The target is the [ribosomal protein bS18]-alanine N-acetyltransferase of Microbulbifer, or possibly one domain of it: MSADDIAAVHTNEILAYSHPWTQDVFHDCLTNGCSCLVAETDNKIVGHGIMSAPFGQARIFNICIAPQWQGRGFGRLMVEHMLDVGRKYGAQIAFLEVRPSNVNAIRLYKSIGFSEVGRRRNYYPAEDSREDAIVMALPLTSGTAGFCSALRPRC

The starting binder is a 126-residue nanobody (VHH): QVQLVESGGGLVQAGGSLRLSCAVSGRTSNIFGVGWFRQAPGKEREFVATIIRNINFTLYADSVKGRFTISRDTAKNMVFLQMNSLKIEDTALYYCAVILPGDFGVIDSPESIDYWGQGTQVTVSS

The predicted pose of the binder on its target:
Amino acid sequence: MSADDIAAVHTNEILAYSHPWTQDVFHDCLTNGCSCLVAETDNKIVGHGIMSAPFGQARIFNICIAPQWQGRGFGRLMVEHMLDVGRKYGAQIAFLEVRPSNVNAIRLYKSIGFSEVGRRRNYYPAEDSREDAIVMALPLTSGTAGFCSALRPRC
Amino acid sequence: QVQLVESGGGLVQAGGSLRLSCAVSGRTSNIFGVGWFRQAPGKEREFVATIIRNINFTLYADSVKGRFTISRDTAKNMVFLQMNSLKIEDTALYYCAVILPGDFGVIDSPESIDYWGQGTQVTVSS
């Protein structure tokens, strides 16, 4: 992802979520050492992902597949690629947060091997109230088959 | 509210072993992780080990890998640190620490800790 991608990324974000990230948040991620990923097909951005992997811990902050591309396996590919990026940086565990109401995302994360490890009460905005965040985690133990050297953030 | 009580500290010769215990009580149902930090005189508080609830994941500081083992007894709300092959540089005040599901800082950072114990002294002599 580059700064030139943010307008298209934001358009997909608005179409996919009731409470989307702003363009300024995406700009901050680019300047603050996040891994900012796009998935493309046919010269179109079909999805994006925002993560960091400091010191053996990967955090997935945002995952989006454009609505017209959903249900085709791109969500799984994006998550698996982000986990591989985490492994490359030496992450031993990945964390994410998800709305309990996002049943499809939870099903996907569980199918990949994520487990619930906690909840943040009233974390997400909702129409008439607030919604909890489910915190999920996945140990990253075998992606590099015992030859894993310490992966380092590129500076 | 969460309360933490450490025990098991003491004086031990280099190459020896100690086992630290942390009793965790209060509102324990939403604890994300439990860990150990230490502070040597004149130094900053540093990460030692942590264990994450529900997935049995453990993380260790490089300085203690292969010598220390963190474990838990979920039924008793106890967390343990088995310290083997102790070195003089392991001398420190050892703190039990609790992380709630909150703003996920780095789980090995003191700034990510929601509750601290009072500490138990470990002294390693030559």

The site is mostly beta strand. It combines hydrophobic target residues (Ile93, Phe95, Val117, Val135, Pro139) with polar and charged ones (Gln57, Arg59, Glu97, Arg119, Arg120) and a loop carrying Pro54 and Phe55. Numbering runs sequentially along each chain and follows no antibody scheme. All structures and binding effects here are computed, and it would take experiments to confirm them. Each round is compared with the reference, the best design up to that point.

Round 1 changes Phe104 to Leu in CDR3, and computed binding stays about level. The edit trades an aromatic ring for a smaller aliphatic side chain. Neither this variant nor the starting nanobody can be placed reliably on the target, so there are no contacts to compare. Phe104 stays.

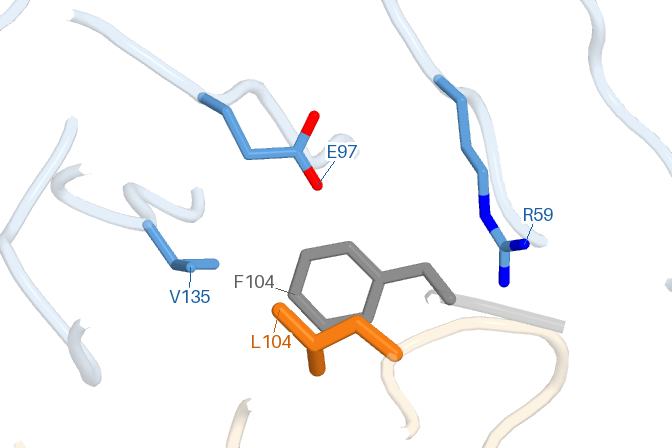
Phe104 to Leu, with the old side chain in gray, the new one in orange, and target Arg59, Glu97 and Val135 in blue. These views use one predicted model apiece and draw its polar contacts as dashes; the text counts only contacts that most of the models share.

Round 2 pairs Gly105 to Arg with Ile107 to Val, both in CDR3, and scores below the reference. One edit replaces a flexible glycine with a long cation, while the other shortens a hydrophobic side chain. The binding mode remains uncertain, so contacts cannot explain the decline. Neither edit is kept.

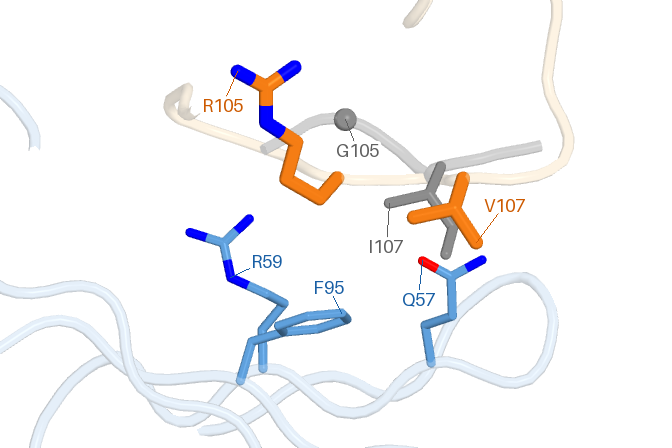
Gly105 to Arg and Ile107 to Val, with target Gln57, Arg59 and Phe95.

In round 3, Asp108 to Asn in CDR3 gives a better predicted binder. The nanobody can now be placed on the target, although Asn108 only grazes target Gln57. The edit removes a negative charge with little change in shape, which may suit the loop, but so light a contact explains little. Asn108 enters the reference.

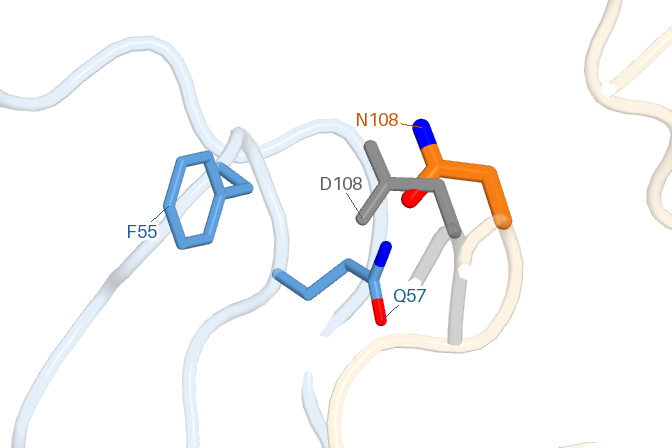
Asp108 to Asn, with target Phe55 and Gln57.

Round 4 changes Val106 to Tyr in CDR3, and computed binding goes up. Valine rests against target Phe55 alone, whereas tyrosine also reaches Pro54 and Gln57, so the broad ring probably covers this loop more fully. Binder Asn108 gains a hydrogen bond to the backbone of target Phe55, while binder Asn54 loses one to the backbone of target Glu116. Tyr106 is carried forward.

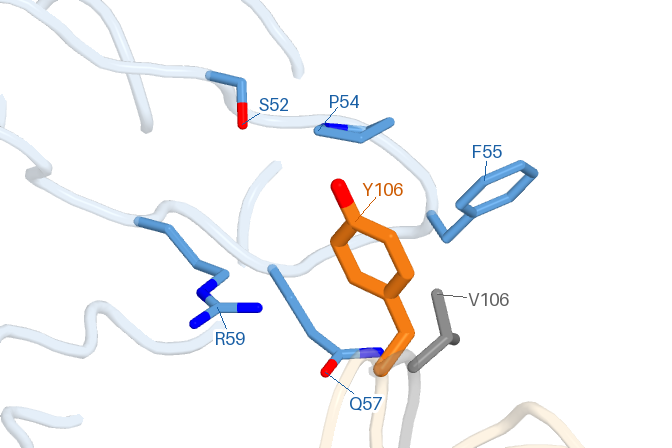
Val106 to Tyr, with target Ser52, Pro54, Phe55, Gln57 and Arg59.

Pro101 to Arg in CDR3, the edit of round 5, makes a poorer predicted binder. Proline lies against target Arg119, and arginine meets Gly118 instead. Binder Phe104 gains a backbone hydrogen bond to target Arg120 but stops packing against target Arg59, and binder Ile52 loses target Val117. A positive charge may be unwelcome near this arginine-rich stretch of the target. The reference keeps Pro101.

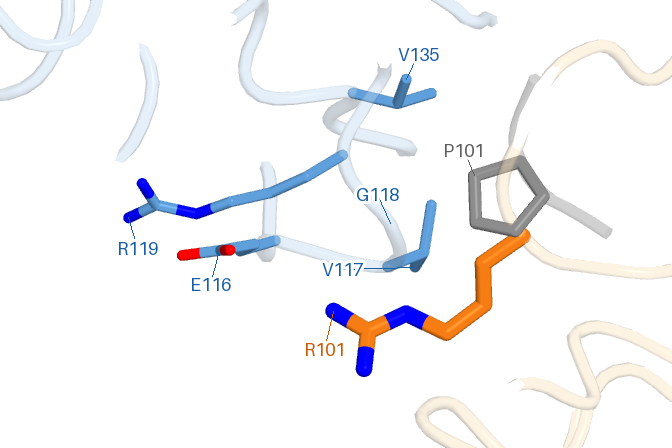
Pro101 to Arg, with target Val117, Gly118, Arg119 and Val135.

Round 6 combines Phe57 to Val in CDR2 with Tyr106 to Gln in CDR3, and scores far below the reference. Binder Phe57 had been packed against target Gln92, Ile93 and Pro139, and Tyr106 against target Pro54, Phe55 and Gln57. With both rings gone, no dependable binding mode emerges. Lost aromatic surface is a likely cause, though the share of each edit is unknown. Both are dropped.

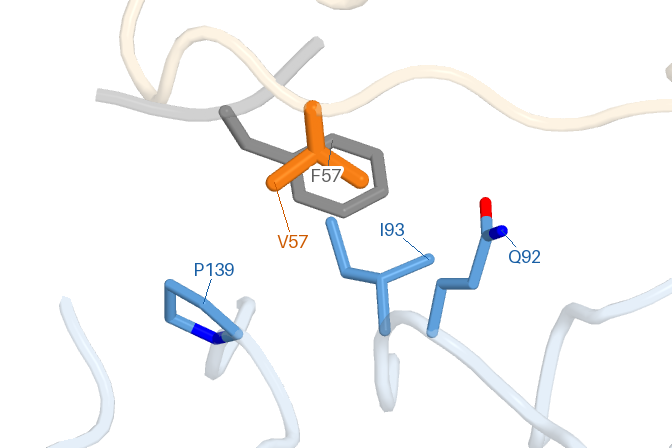
Phe57 to Val, with target Gln92, Ile93 and Pro139.

With Asn30 to Gln in CDR1 and Tyr106 to Ser in CDR3, computed binding goes down sharply in round 7. The variant has no reliable placement. In the reference, Asn30 only brushes target Arg119, while Tyr106 covers the target loop at Pro54 and Phe55. Serine is too small to do the same, which makes it the likelier culprit, though the edits are not tested apart. The reference is unchanged.

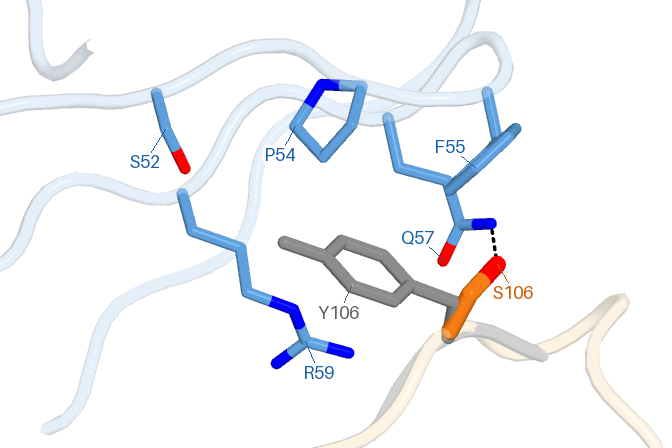
Tyr106 to Ser, with target Pro54, Phe55, Gln57 and Arg59.

Round 8 changes Ile107 to His in CDR3, and the result is a far poorer predicted binder. Isoleucine packs against target Gln57 and hydrogen-bonds to it through the backbone. With histidine, the nanobody's position becomes uncertain. A flat, polar ring seems a poor substitute for an aliphatic side chain that may hold this backbone in place. Ile107 is retained.

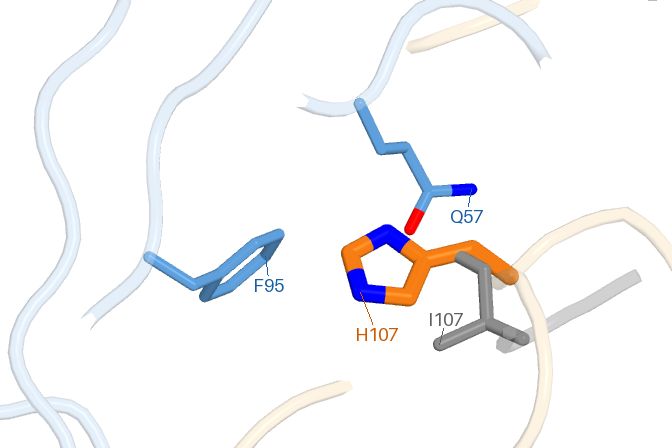
Ile107 to His, with target Gln57 and Phe95.

In round 9, Gly102 to Phe in CDR3 scores below the reference. The backbone hydrogen bond to target Arg120 survives, and the new ring lies against target Arg59. Binder Phe32 also reaches target Val135, and binder Asp103 forms a salt bridge with target Arg120. However, binder Phe104 loses its packing against target Arg59, Phe95 and Val135. The added ring appears to displace Phe104, at a cost the new contacts do not repay. The edit is set aside.

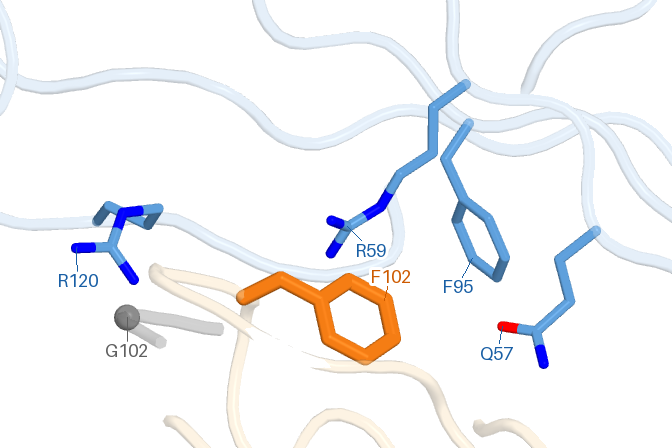
Gly102 to Phe, with the old binder laid onto the new pose, beside target Gln57, Arg59, Phe95 and Arg120.

Round 10 makes Phe32 to Leu in CDR1 and Asn108 to Asp in CDR3, and computed binding is roughly unchanged. Leu32 keeps the contact with target Val117 but loses Phe95. Asp108 still hydrogen-bonds to target Gln57 but no longer to the Phe55 backbone. Binder Tyr106 gives up packing against target Pro54, Phe55 and Gln57, gaining a backbone hydrogen bond to Gln57 and both packing and a hydrogen bond with Arg59. These exchanges may offset one another, and the advantage of Asn108 may depend on context. The reference keeps Phe32 and Asn108.

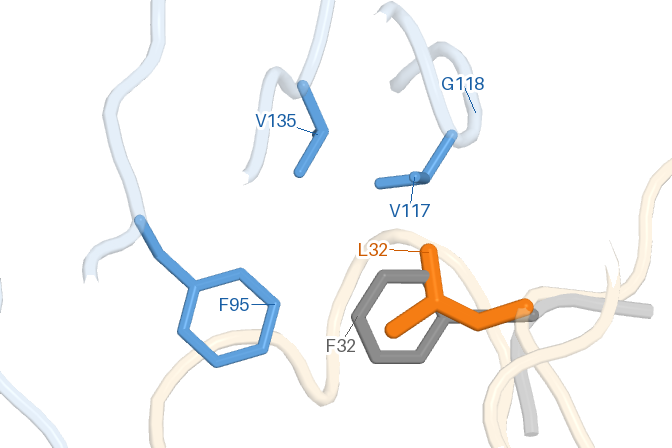
Phe32 to Leu, with target Phe95, Val117, Gly118 and Val135.

Asn54 to Ser and Phe57 to Met, both in CDR2, send computed binding steeply down in round 11. The complex can no longer be modelled with confidence. In the reference, Asn54 only skims target Glu116 and Val117, so suspicion falls mainly on the loss of Phe57. Methionine is hydrophobic, but it may lack the rigid face needed against target Gln92, Ile93 and Pro139. Neither edit is adopted.

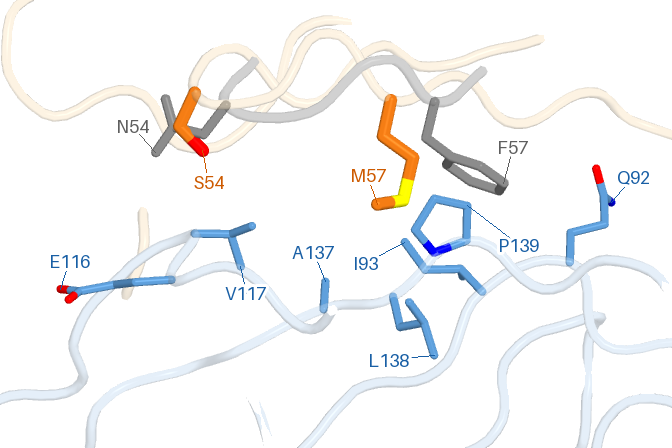
Asn54 to Ser and Phe57 to Met, with target Gln92, Ile93, Glu116, Val117 and Pro139.

Round 12 changes Pro101 to Ile and Ser109 to Gln in CDR3, and the design scores above the reference. Ile101 packs against target Gly118 and Val135, where proline met Arg119. Gln109 reaches target Phe55, where serine had no lasting contact. Binder Ile52 moves from target Val117 to Phe95, binder Tyr106 adds target Arg59, and binder Phe104 gains a backbone hydrogen bond to target Arg120. That bond also appeared with Arg101, so the added packing is a more plausible explanation, though neither edit can be credited alone. Both join the reference.

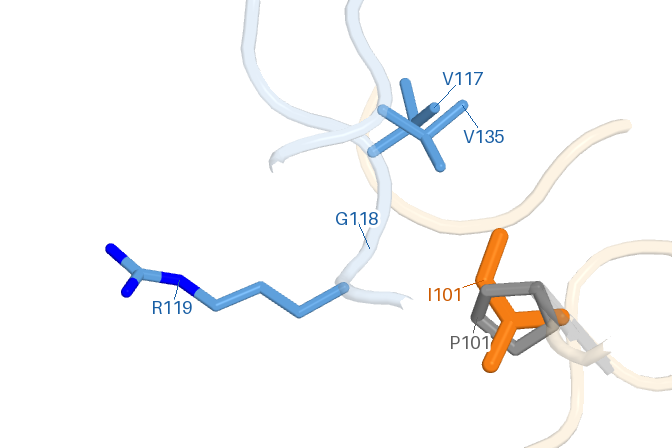
Pro101 to Ile, with target Val117, Gly118, Arg119 and Val135.

In round 13, Phe32 to Asp in CDR1 and Arg53 to Lys in CDR2 yield a poorer predicted binder. Phe32 sits against target Phe95 and Val117, whereas aspartate scarcely reaches Val117 and Gly118. Binder Phe104 also loses target Val135. Neither residue at binder position 53 makes a consistent contact, so the probable cause is a short carboxylate replacing a ring on a hydrophobic patch. Both edits are discarded.

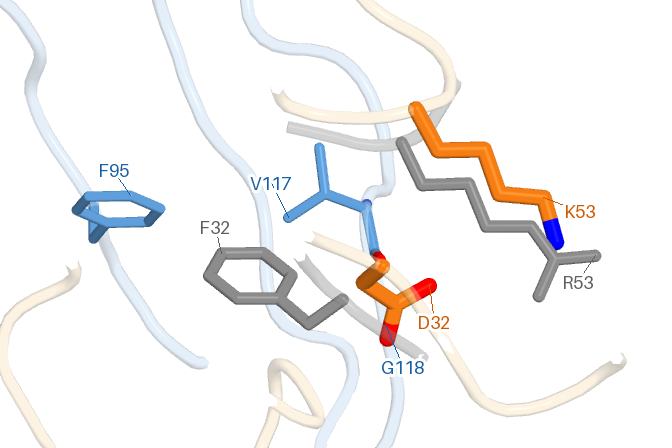
Phe32 to Asp and Arg53 to Lys, with target Phe95, Val117 and Gly118.

Round 14 pairs Gly102 to Gln with Ser112 to Asp in CDR3, and computed binding goes up. Gln102 keeps the backbone hydrogen bond to target Arg120, packs against that residue, and hydrogen-bonds to the backbone of target Arg121. Unlike phenylalanine here, it leaves the contacts of binder Phe104 intact. Binder position 112 has no stable contact before or after. This points to Gln102, although a longer-range effect of the negative charge is possible. Both edits are kept.

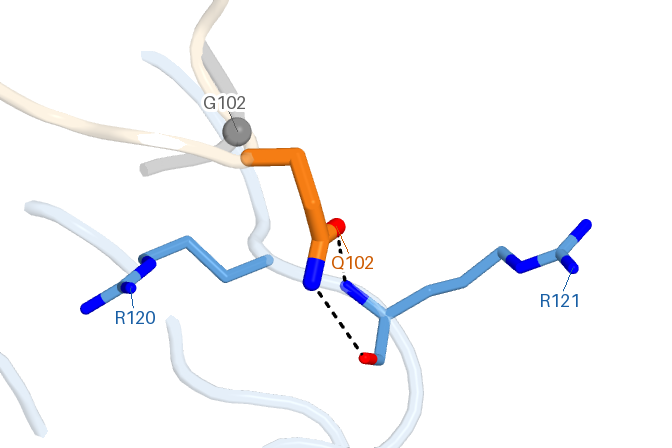
Gly102 to Gln, with target Arg120 and Arg121.

Asn54 to Lys in CDR2 and Ile107 to Leu in CDR3 give a better predicted binder in round 15. In the current reference, Asn54 packs against target Val117 and hydrogen-bonds to its backbone. Lysine keeps only the packing, while neighbouring binder Ile55 gains target Pro139. Leu107 preserves both the packing and the backbone hydrogen bond with target Gln57, consistent with an aliphatic preference. These modest shifts do not clearly explain the gain. Both edits are carried forward.

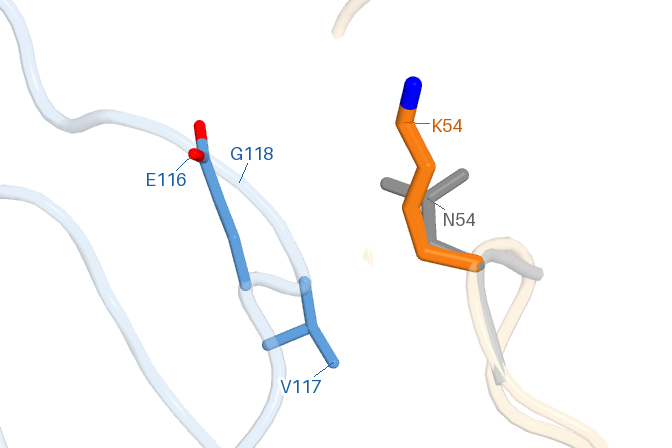
Asn54 to Lys, with target Glu116, Val117 and Gly118.

The round 15 design is the best overall, a far better predicted binder than the start, with a confidently modelled interface. It carries Asn54 to Lys, Pro101 to Ile, Gly102 to Gln, Val106 to Tyr, Ile107 to Leu, Asp108 to Asn, Ser109 to Gln and Ser112 to Asp.

Its sequence is: QVQLVESGGGLVQAGGSLRLSCAVSGRTSNIFGVGWFRQAPGKEREFVATIIRKINFTLYADSVKGRFTISRDTAKNMVFLQMNSLKIEDTALYYCAVILIQDFGYLNQPEDIDYWGQGTQVTVSS

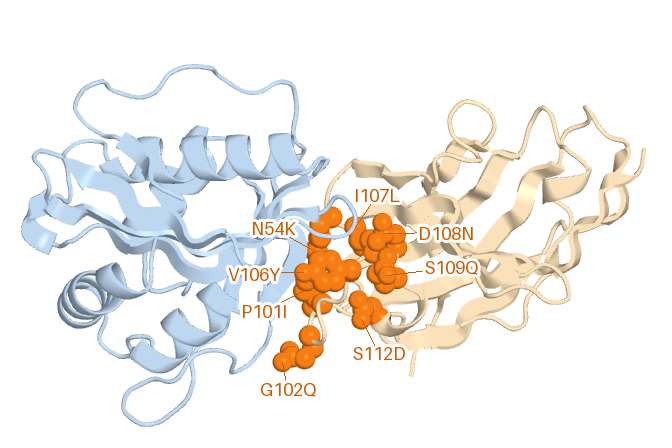
The whole final complex, with the target in pale blue, the binder in pale orange, and side chains that differ from the start as orange spheres.

Against this target, the predictions favor a CDR3 that combines backbone hydrogen bonds with broad packing. Binder Gln102 makes a backbone bond to target Arg120, binder Phe104 and Gly105 to target Arg59, and binder Leu107 to target Gln57. Phe104 also packs against target Arg59, Phe95, Glu97, Arg120 and Val135, though its ring is only tested before a reliable binding mode exists. The favored side chains are tyrosine at 106 over the target's Pro54 and Phe55 loop, an aliphatic residue at 107 and, depending on context, a neutral amide at 108.

Paired edits, which are less conclusive, favor isoleucine at binder position 101 and glutamine at 102 and 109. They also support a hydrophobic residue at 32, facing target Phe95 and Val117, and an aromatic ring at 57, facing target Ile93 and Pro139. Binder Ile52, Lys54 and Ile55 complete the packing around target Val117.

The predictions disfavor arginine at binder position 101, histidine at 107 and a ring at 102 that may crowd Phe104. On the evidence of paired edits, they also argue against an acid at 32 and against giving up the ring at either 57 or 106.